User: How can a nanobody cover a site where greasy side chains lie among charged residues and exposed backbone? The target is a DUF370 domain-containing protein from Bacillaceae.

Target: MYLHIGEDTLVRTSEIIAILDKESTGFSDVLEEFLARRNQEIVNLSKKEYKSIVITKDQIYYSPLAAGTLKKRSQKLTVQEFPL

Starting nanobody: EVQLLESGGGEVQPGGSLRLSCAASGFTGIPLFSSWYRQAPGKQREWVSTILFFGVTNYAESVKGRFTISRDNAKNTLYLQMSSLRAEDTAVYYCATLIIYLLGDFDGKVYGYWGQGTLVTVKP

Folding the sequences together gives this model.
């Protein structure tokens, strides 16, 4: 199944490794250096400030949606796919 | 405890080659991306190259075509193959690794680690 992560971008939920909140990732100077470089391997889906980082098996995304929002969406999809 | 240990630095003539290594130990998380940085005397630290855990690489313009980053997952070792070395490549080289510890439900904790550095000197 697919999760919408911003700007019409869909990611297969089975390929998602982690969804990190930008503000709750902890303070890491390695991460800050990487993010400050605007690495070309990162697909930026936000036009302004991104709120979350979506890590997949083959791509890293900056999403304008909060990590909690994306996690709730993925739980909703799972329930809808497997009715009891 | 996580440890990153660089090696392979030394003195080399212009046009020469060196291979730097960064051995990582003491973790059970996933190394999401690993990078090389360098700092020349009196200058700010400069990004050199990054490799993502799925193998995608990126390089600073100043080193493209001369440096190659790679990783041996079985040994938990990051490499930087440097060739066509120039005097301006003289610096202390640091490895850095971002590790994620997965907590389920797409949740995880992220930690960054730095090595102590290895000196590369390219003679004039």
């Amino acid at each position: 199944m697919y999760l919408h992560i911003g700007e019409d971008t869909l990611v297969r939920t089975s390929e998602i490794i982690a969804i990190l909140d930008k503000e709750s990732t902890g303070f890491s100077d390695v991460l800050e250096e990487f993010l400050a470089r605007r690495n070309q391997e990162i697909v930026n889906l936000s036009k302004k400030e991104y709120k979350s980082i979506v890590i997949t098996k083959d791509q890293i995304y900056y999403s304008p949606l909060a990590a909690g929002t994306l996690k709730k969406r993925s739980q909703k999809l799972t329930v809808q796919e497997f009715p009891l | 405890e996580v440890q990153l240990l660089e090696s392979g630095g030394g003195e080399v003539q212009p046009g020469g080659s060196l291979r730097l290594s960064c051995a990582a130990s003491g973790f059970t998380g996933i190394p999401l991306f690993s990078s090389w940085y360098r700092q020349a005397p009196g200058k700010q630290r400069e990004w050199v190259s990054t490799i993502l855990f799925f193998g995608v690489t990126n390089y600073a313009e100043s080193v493209k075509g001369r440096f190659t980053i790679s990783r041996d997952n079985a040994k938990n070792t990051l490499y930087l193959q440097m060739s066509s070395l120039r005097a301006e490549d003289t610096a202390v080289y640091y490895c850095a690794t971002l590790i994620i510890y997965l907590l389920g439900d797409f949740d995880g904790k992220v930690y960054g680690y730095w090595g102590q550095g290895t000196l590369v000197t390219v003679k004039p």

Model: It has to bury hydrophobic surface without stranding polar groups. All structures and binding outcomes here are computed predictions, not measurements. Numbering runs sequentially along each chain, not by an antibody scheme. Each trial mutates the nanobody and is compared with the parent, the best design so far.

User: What happens with Phe33 to His, Ile100 to Thr and Gly108 to Ala?

Model: The predicted effect is strongly negative. Phe33 lies against target Leu31 and Phe34, while the other two only graze the target. The variant has no reliable pose. Lost hydrophobicity may matter, but no single mutation can be blamed.

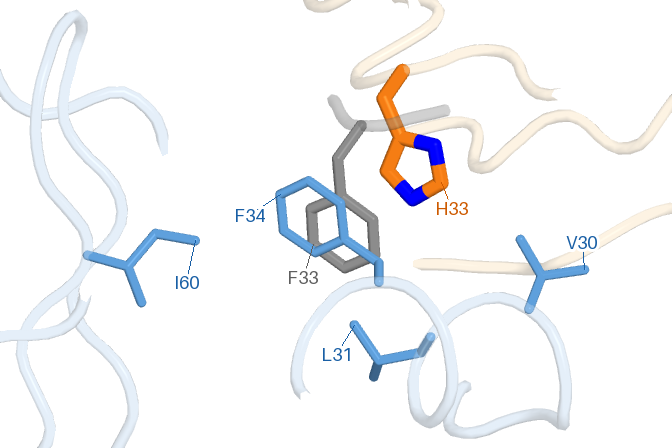
Phe33 to His near target Leu31 and Phe34, with the old side chain gray, the new one orange and target residues blue. Dashes in these pictures mark polar contacts in a single prediction; only those that persist from model to model count as bonds in the text.

User: And Phe106 to Leu?

Model: This is a far poorer predicted binder. Phe106 touches target Ile16, Ile19 and Ser74, and its backbone hydrogen-bonds to that of Ile19. With leucine, the nanobody cannot be placed confidently, suggesting that this parent relies on the ring.

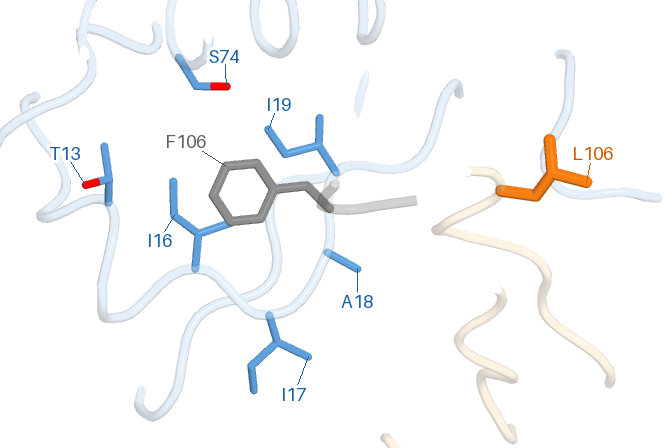
Phe106 to Leu, overlaid on the parent's pose beside target Ile16, Ile19 and Ser74.

User: What about Phe54 to Asp?

Model: Predicted binding is poorer. Phe54 rests on target Lys57, Asp58 and Gln59. A carboxylate might be repelled by Asp58, though there is no dependable pose to support that inference.

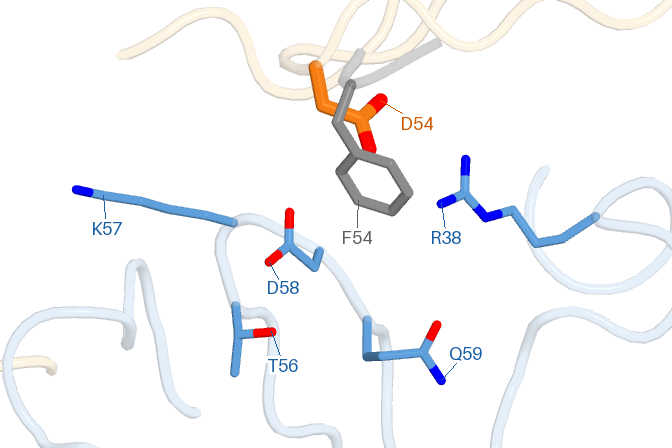
Phe54 to Asp beside target Lys57, Asp58 and Gln59.

User: How does Gly112 to Leu fare?

Model: It gives a better predicted binder, which becomes the parent. Glycine hardly reaches target Ser28 and Val30, whereas leucine sits against Val30 and Phe34, probably filling space beside this hydrophobic helix. Binder Phe33 also gains target Leu35 and Arg38, although some framework contacts disappear.

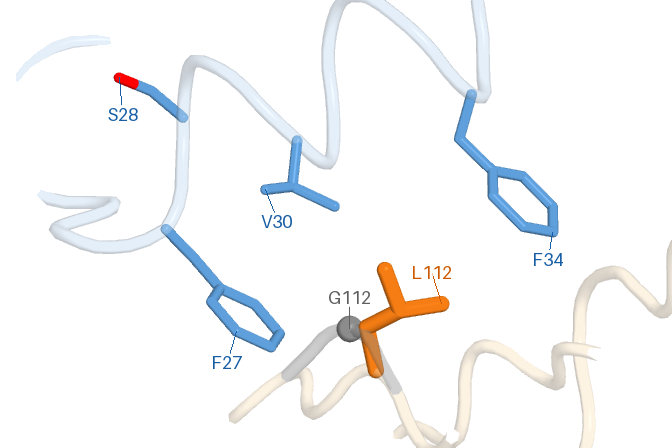
Gly112 to Leu near target Val30 and Phe34.

User: What does Phe54 to Asn do?

Model: Its predicted effect is negative. Asparagine trades the ring's packing along the target loop for a hydrogen bond to the backbone of Asp58, apparently too little compensation in this parent.

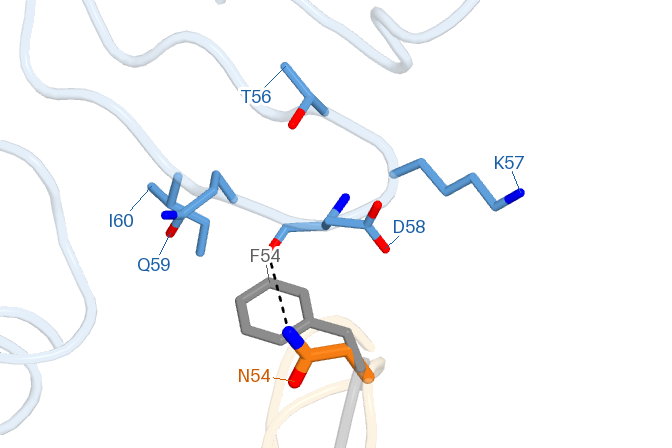
Phe54 to Asn beside target Lys57, Asp58 and Gln59.

User: And Ile100 to Leu with Tyr111 to Glu?

Model: The predicted effect is positive, and both carry forward. Leu100 settles onto target Ala18 and Leu20, which isoleucine only brushes, so its different branching may fit this strand better. Position 111 makes no consistent target contact either way, but the trial does not separate the two mutations.

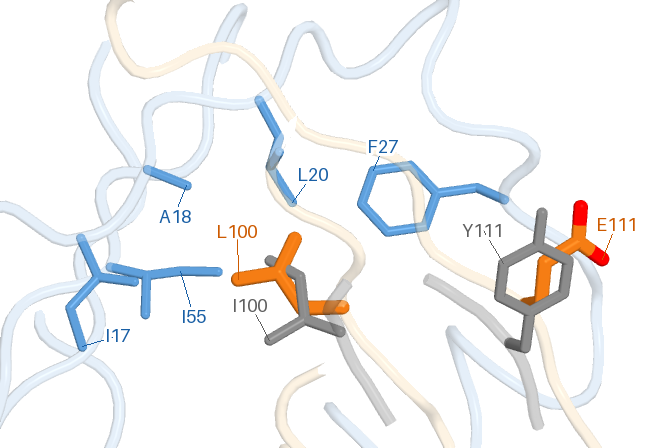
Ile100 to Leu and Tyr111 to Glu, with target Ala18, Leu20 and Ile55.

User: What comes of Phe54 to Tyr with Phe106 to His?

Model: A much poorer predicted binder. In the parent, Phe54 covers target Asp58, Gln59 and Ile60, and Phe106 lies against Ile16, Ile19 and Ser74. The variant has no trustworthy pose. Both new rings are more polar, and either could be costlier to bury.

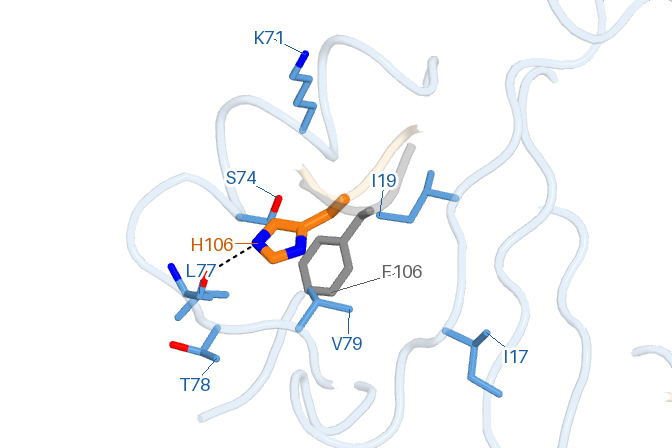
Phe106 to His near target Ile19, Lys71 and Ser74.

User: How about Leu100 to Trp with Val110 to Tyr?

Model: The predicted effect is large and negative. Trp100 adds target Ile19 to leucine's contacts. Tyr110 goes well beyond valine's glancing touch, meeting target Leu20, Gly26, Phe27 and Leu31 and hydrogen-bonding to Ser24 and the Phe27 backbone. However, binder Phe106 loses its backbone bond to target Ile19, and binder Leu102 leaves target Ile17. The added bulk may lever the loop off the strand.

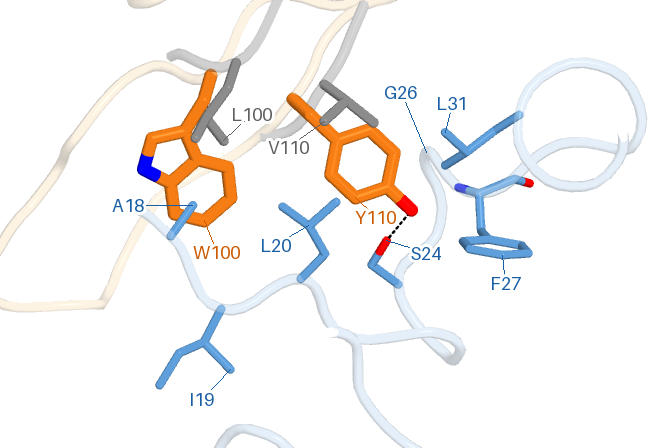
Leu100 to Trp and Val110 to Tyr among target Ile19, Leu20, Ser24 and Phe27.

User: And Phe54 to His with Phe106 to Leu?

Model: Predicted binding is about unchanged, so the parent stays. His54 retains only target Asp58. Leu106 loses target Ser74 but keeps Ile16, Ile19 and the backbone bond. The ring at 106 is therefore not always needed. Perhaps the mutations acquired since the start, or His54, make leucine tolerable.

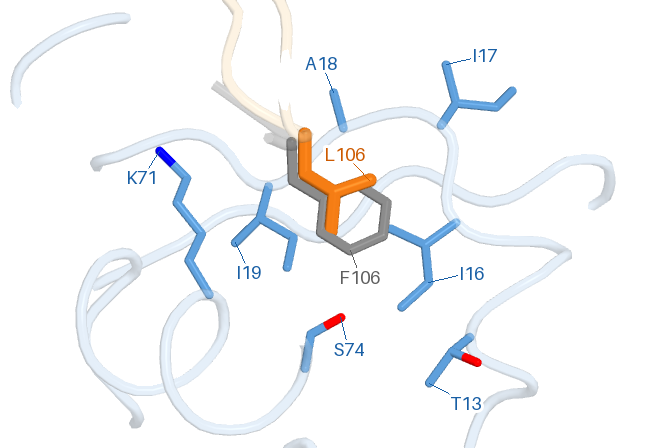
Phe106 to Leu beside target Ile16, Ile19 and Ser74.

User: What does Leu32 to Tyr give?

Model: A poorer predicted binder. Tyrosine keeps leucine's contact with target Ile55, adds Thr56 and Ile60, and hydrogen-bonds to the backbone of Thr56 and Gln59. Meanwhile binder Phe53 loses target Ile17 and Ile55, so the gain may come at a neighbour's expense.

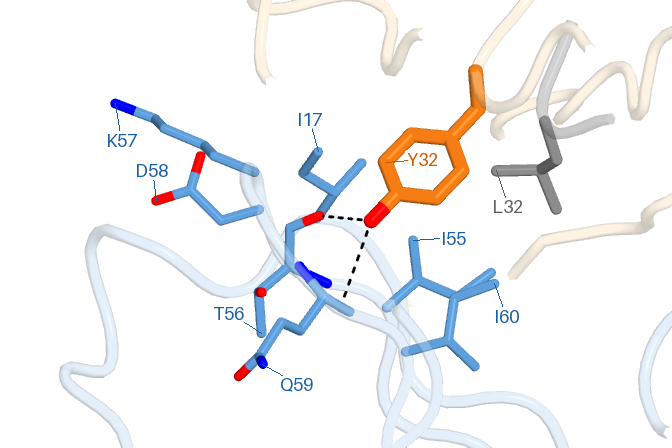
Leu32 to Tyr near target Ile55, Thr56, Gln59 and Ile60.

User: What about Leu52 to Met, Phe53 to Tyr and Phe54 to Asn?

Model: Together they have a positive predicted effect, making a new parent. Leu52 only skims target Arg38 and Ile60, while Met52 presses on Glu41 and Ile60. Tyr53 exchanges target Ile17 and Ile55 for Ile60, keeps Lys57, and hydrogen-bonds to the backbone of Thr56 and Gln59. Asn54 swaps ring packing for a bond to the target Asp58 backbone.

Satisfying this exposed backbone plausibly helps. Yet Asn54 alone is unfavorable in an earlier parent, so the credit belongs to the combination.

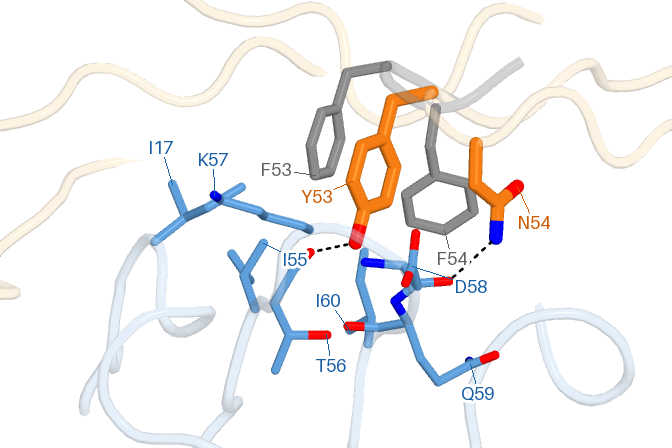
Phe53 to Tyr and Phe54 to Asn beside target Thr56, Asp58 and Gln59.

User: How do Phe33 to Ile and Leu100 to Val fare?

Model: They make a poorer predicted binder. Phe33 spans target Phe34, Arg38, Glu41, Ile42 and Ile60, but isoleucine holds only Phe34. Valine scarcely reaches target Ala18, Leu20 and Ile55, which leucine covers. Either loss of reach could be responsible.

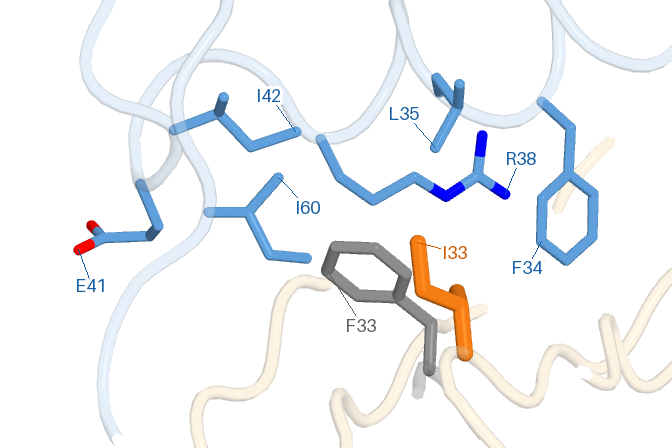
Phe33 to Ile among target Phe34, Arg38, Ile42 and Ile60.

User: And Tyr53 to Ser?

Model: Predicted binding is far poorer. Serine makes no lasting target contact, giving up tyrosine's backbone bonds and its packing against Lys57 and Ile60. A hydroxyl seems of little use here without the ring that carries it to the target.

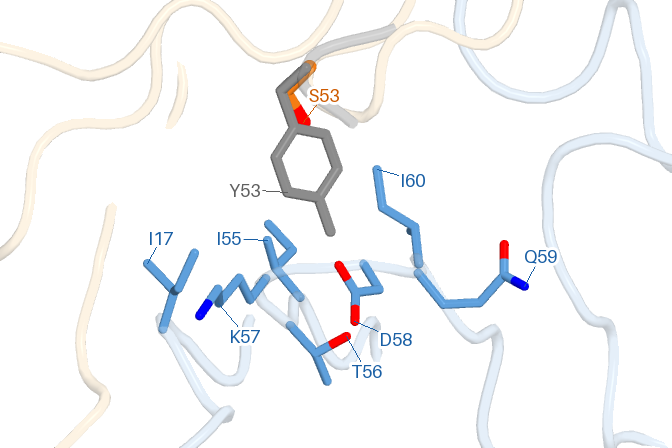
Tyr53 to Ser near target Thr56, Lys57, Gln59 and Ile60.

User: What happens with Leu32 to Phe?

Model: The predicted effect is roughly neutral, and leucine stays. The ring keeps target Ile55 and Ile60 and adds Leu31. Nearby, binder Phe33 gains target Leu35 but loses Glu41 and Ile42, so the changes may cancel.

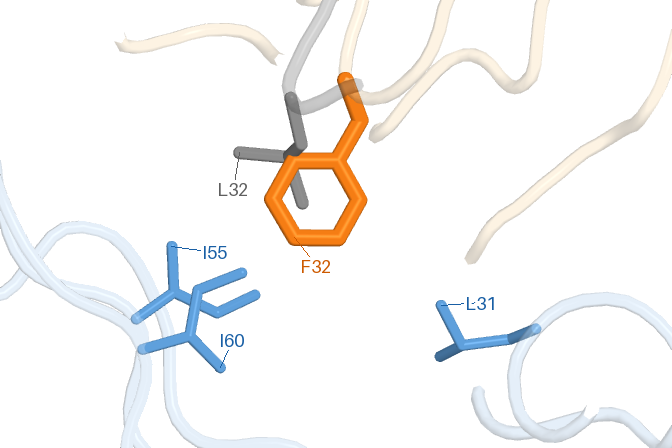
Leu32 to Phe beside target Leu31, Ile55 and Ile60.

User: And Asn54 to Leu?

Model: Here the predicted effect is negative. Leucine leans on target Lys57 and Asp58, but its side chain cannot make asparagine's hydrogen bond. That bond may matter in this parent, though binder Leu32 and Phe33 also lose contacts.

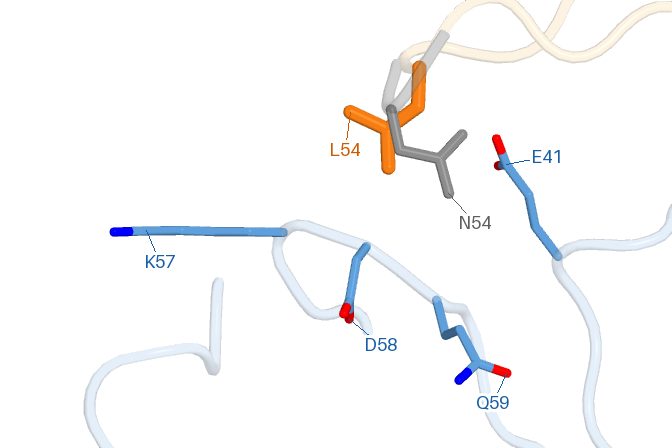
Asn54 to Leu beside target Lys57 and Asp58.

User: What does Leu98 to Phe do?

Model: It leaves predicted binding much the same and is not kept. Phenylalanine adds target Val30 to Leu31 and Phe34, while binder Phe33 loses target Arg38 and Glu41. Leucine appears sufficient for this patch.

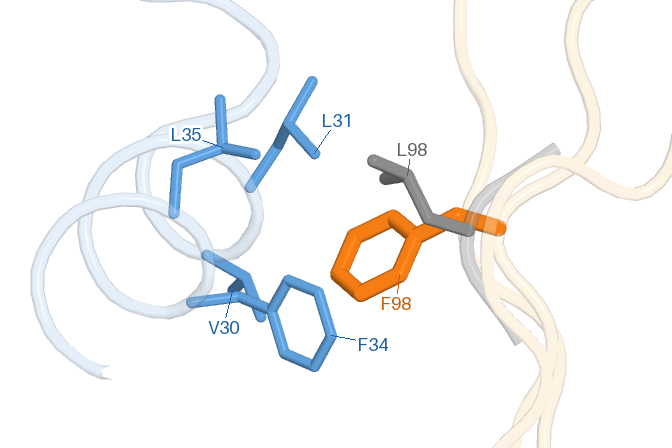
Leu98 to Phe near target Val30, Leu31 and Phe34.

User: Which design is best overall?

Model: The one combining Leu52 to Met, Phe53 to Tyr, Phe54 to Asn, Ile100 to Leu, Tyr111 to Glu and Gly112 to Leu. It is a far better predicted binder than the start, with moderate confidence in its modelled interface.

Final nanobody: EVQLLESGGGEVQPGGSLRLSCAASGFTGIPLFSSWYRQAPGKQREWVSTIMYNGVTNYAESVKGRFTISRDNAKNTLYLQMSSLRAEDTAVYYCATLILYLLGDFDGKVELYWGQGTLVTVKP

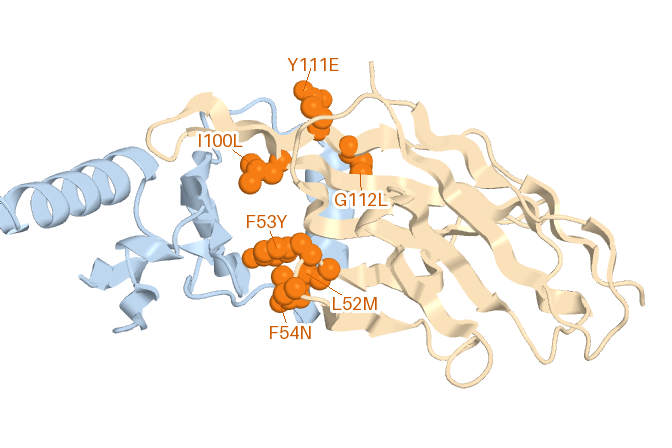
The final complex, with the target pale blue, the binder pale orange and side chains that differ from the start as orange spheres.

User: So what does this target want from a binder?

Model: The predictions favor hydrophobic cover for the target helix around Leu31 and Phe34, supplied by binder Phe33, Leu98 and Leu112. Along the target stretch from Ile16 to Leu20, they favor nonpolar binder residues at 100, 102 and 106, with the backbone bond to target Ile19 intact. Binder Asp107 adds a salt bridge to target Lys71. At the target loop from Thr56 to Gln59, they favor side chains that hydrogen-bond to backbone, namely binder Tyr53 and Asn54, accompanied by Met52.

They disfavor a short side chain at binder position 53, aspartate at 54, tyrosine at 32, shrinking 33 and 100 together, and paired bulky aromatics at 100 and 110. New contacts need to be weighed against those they displace.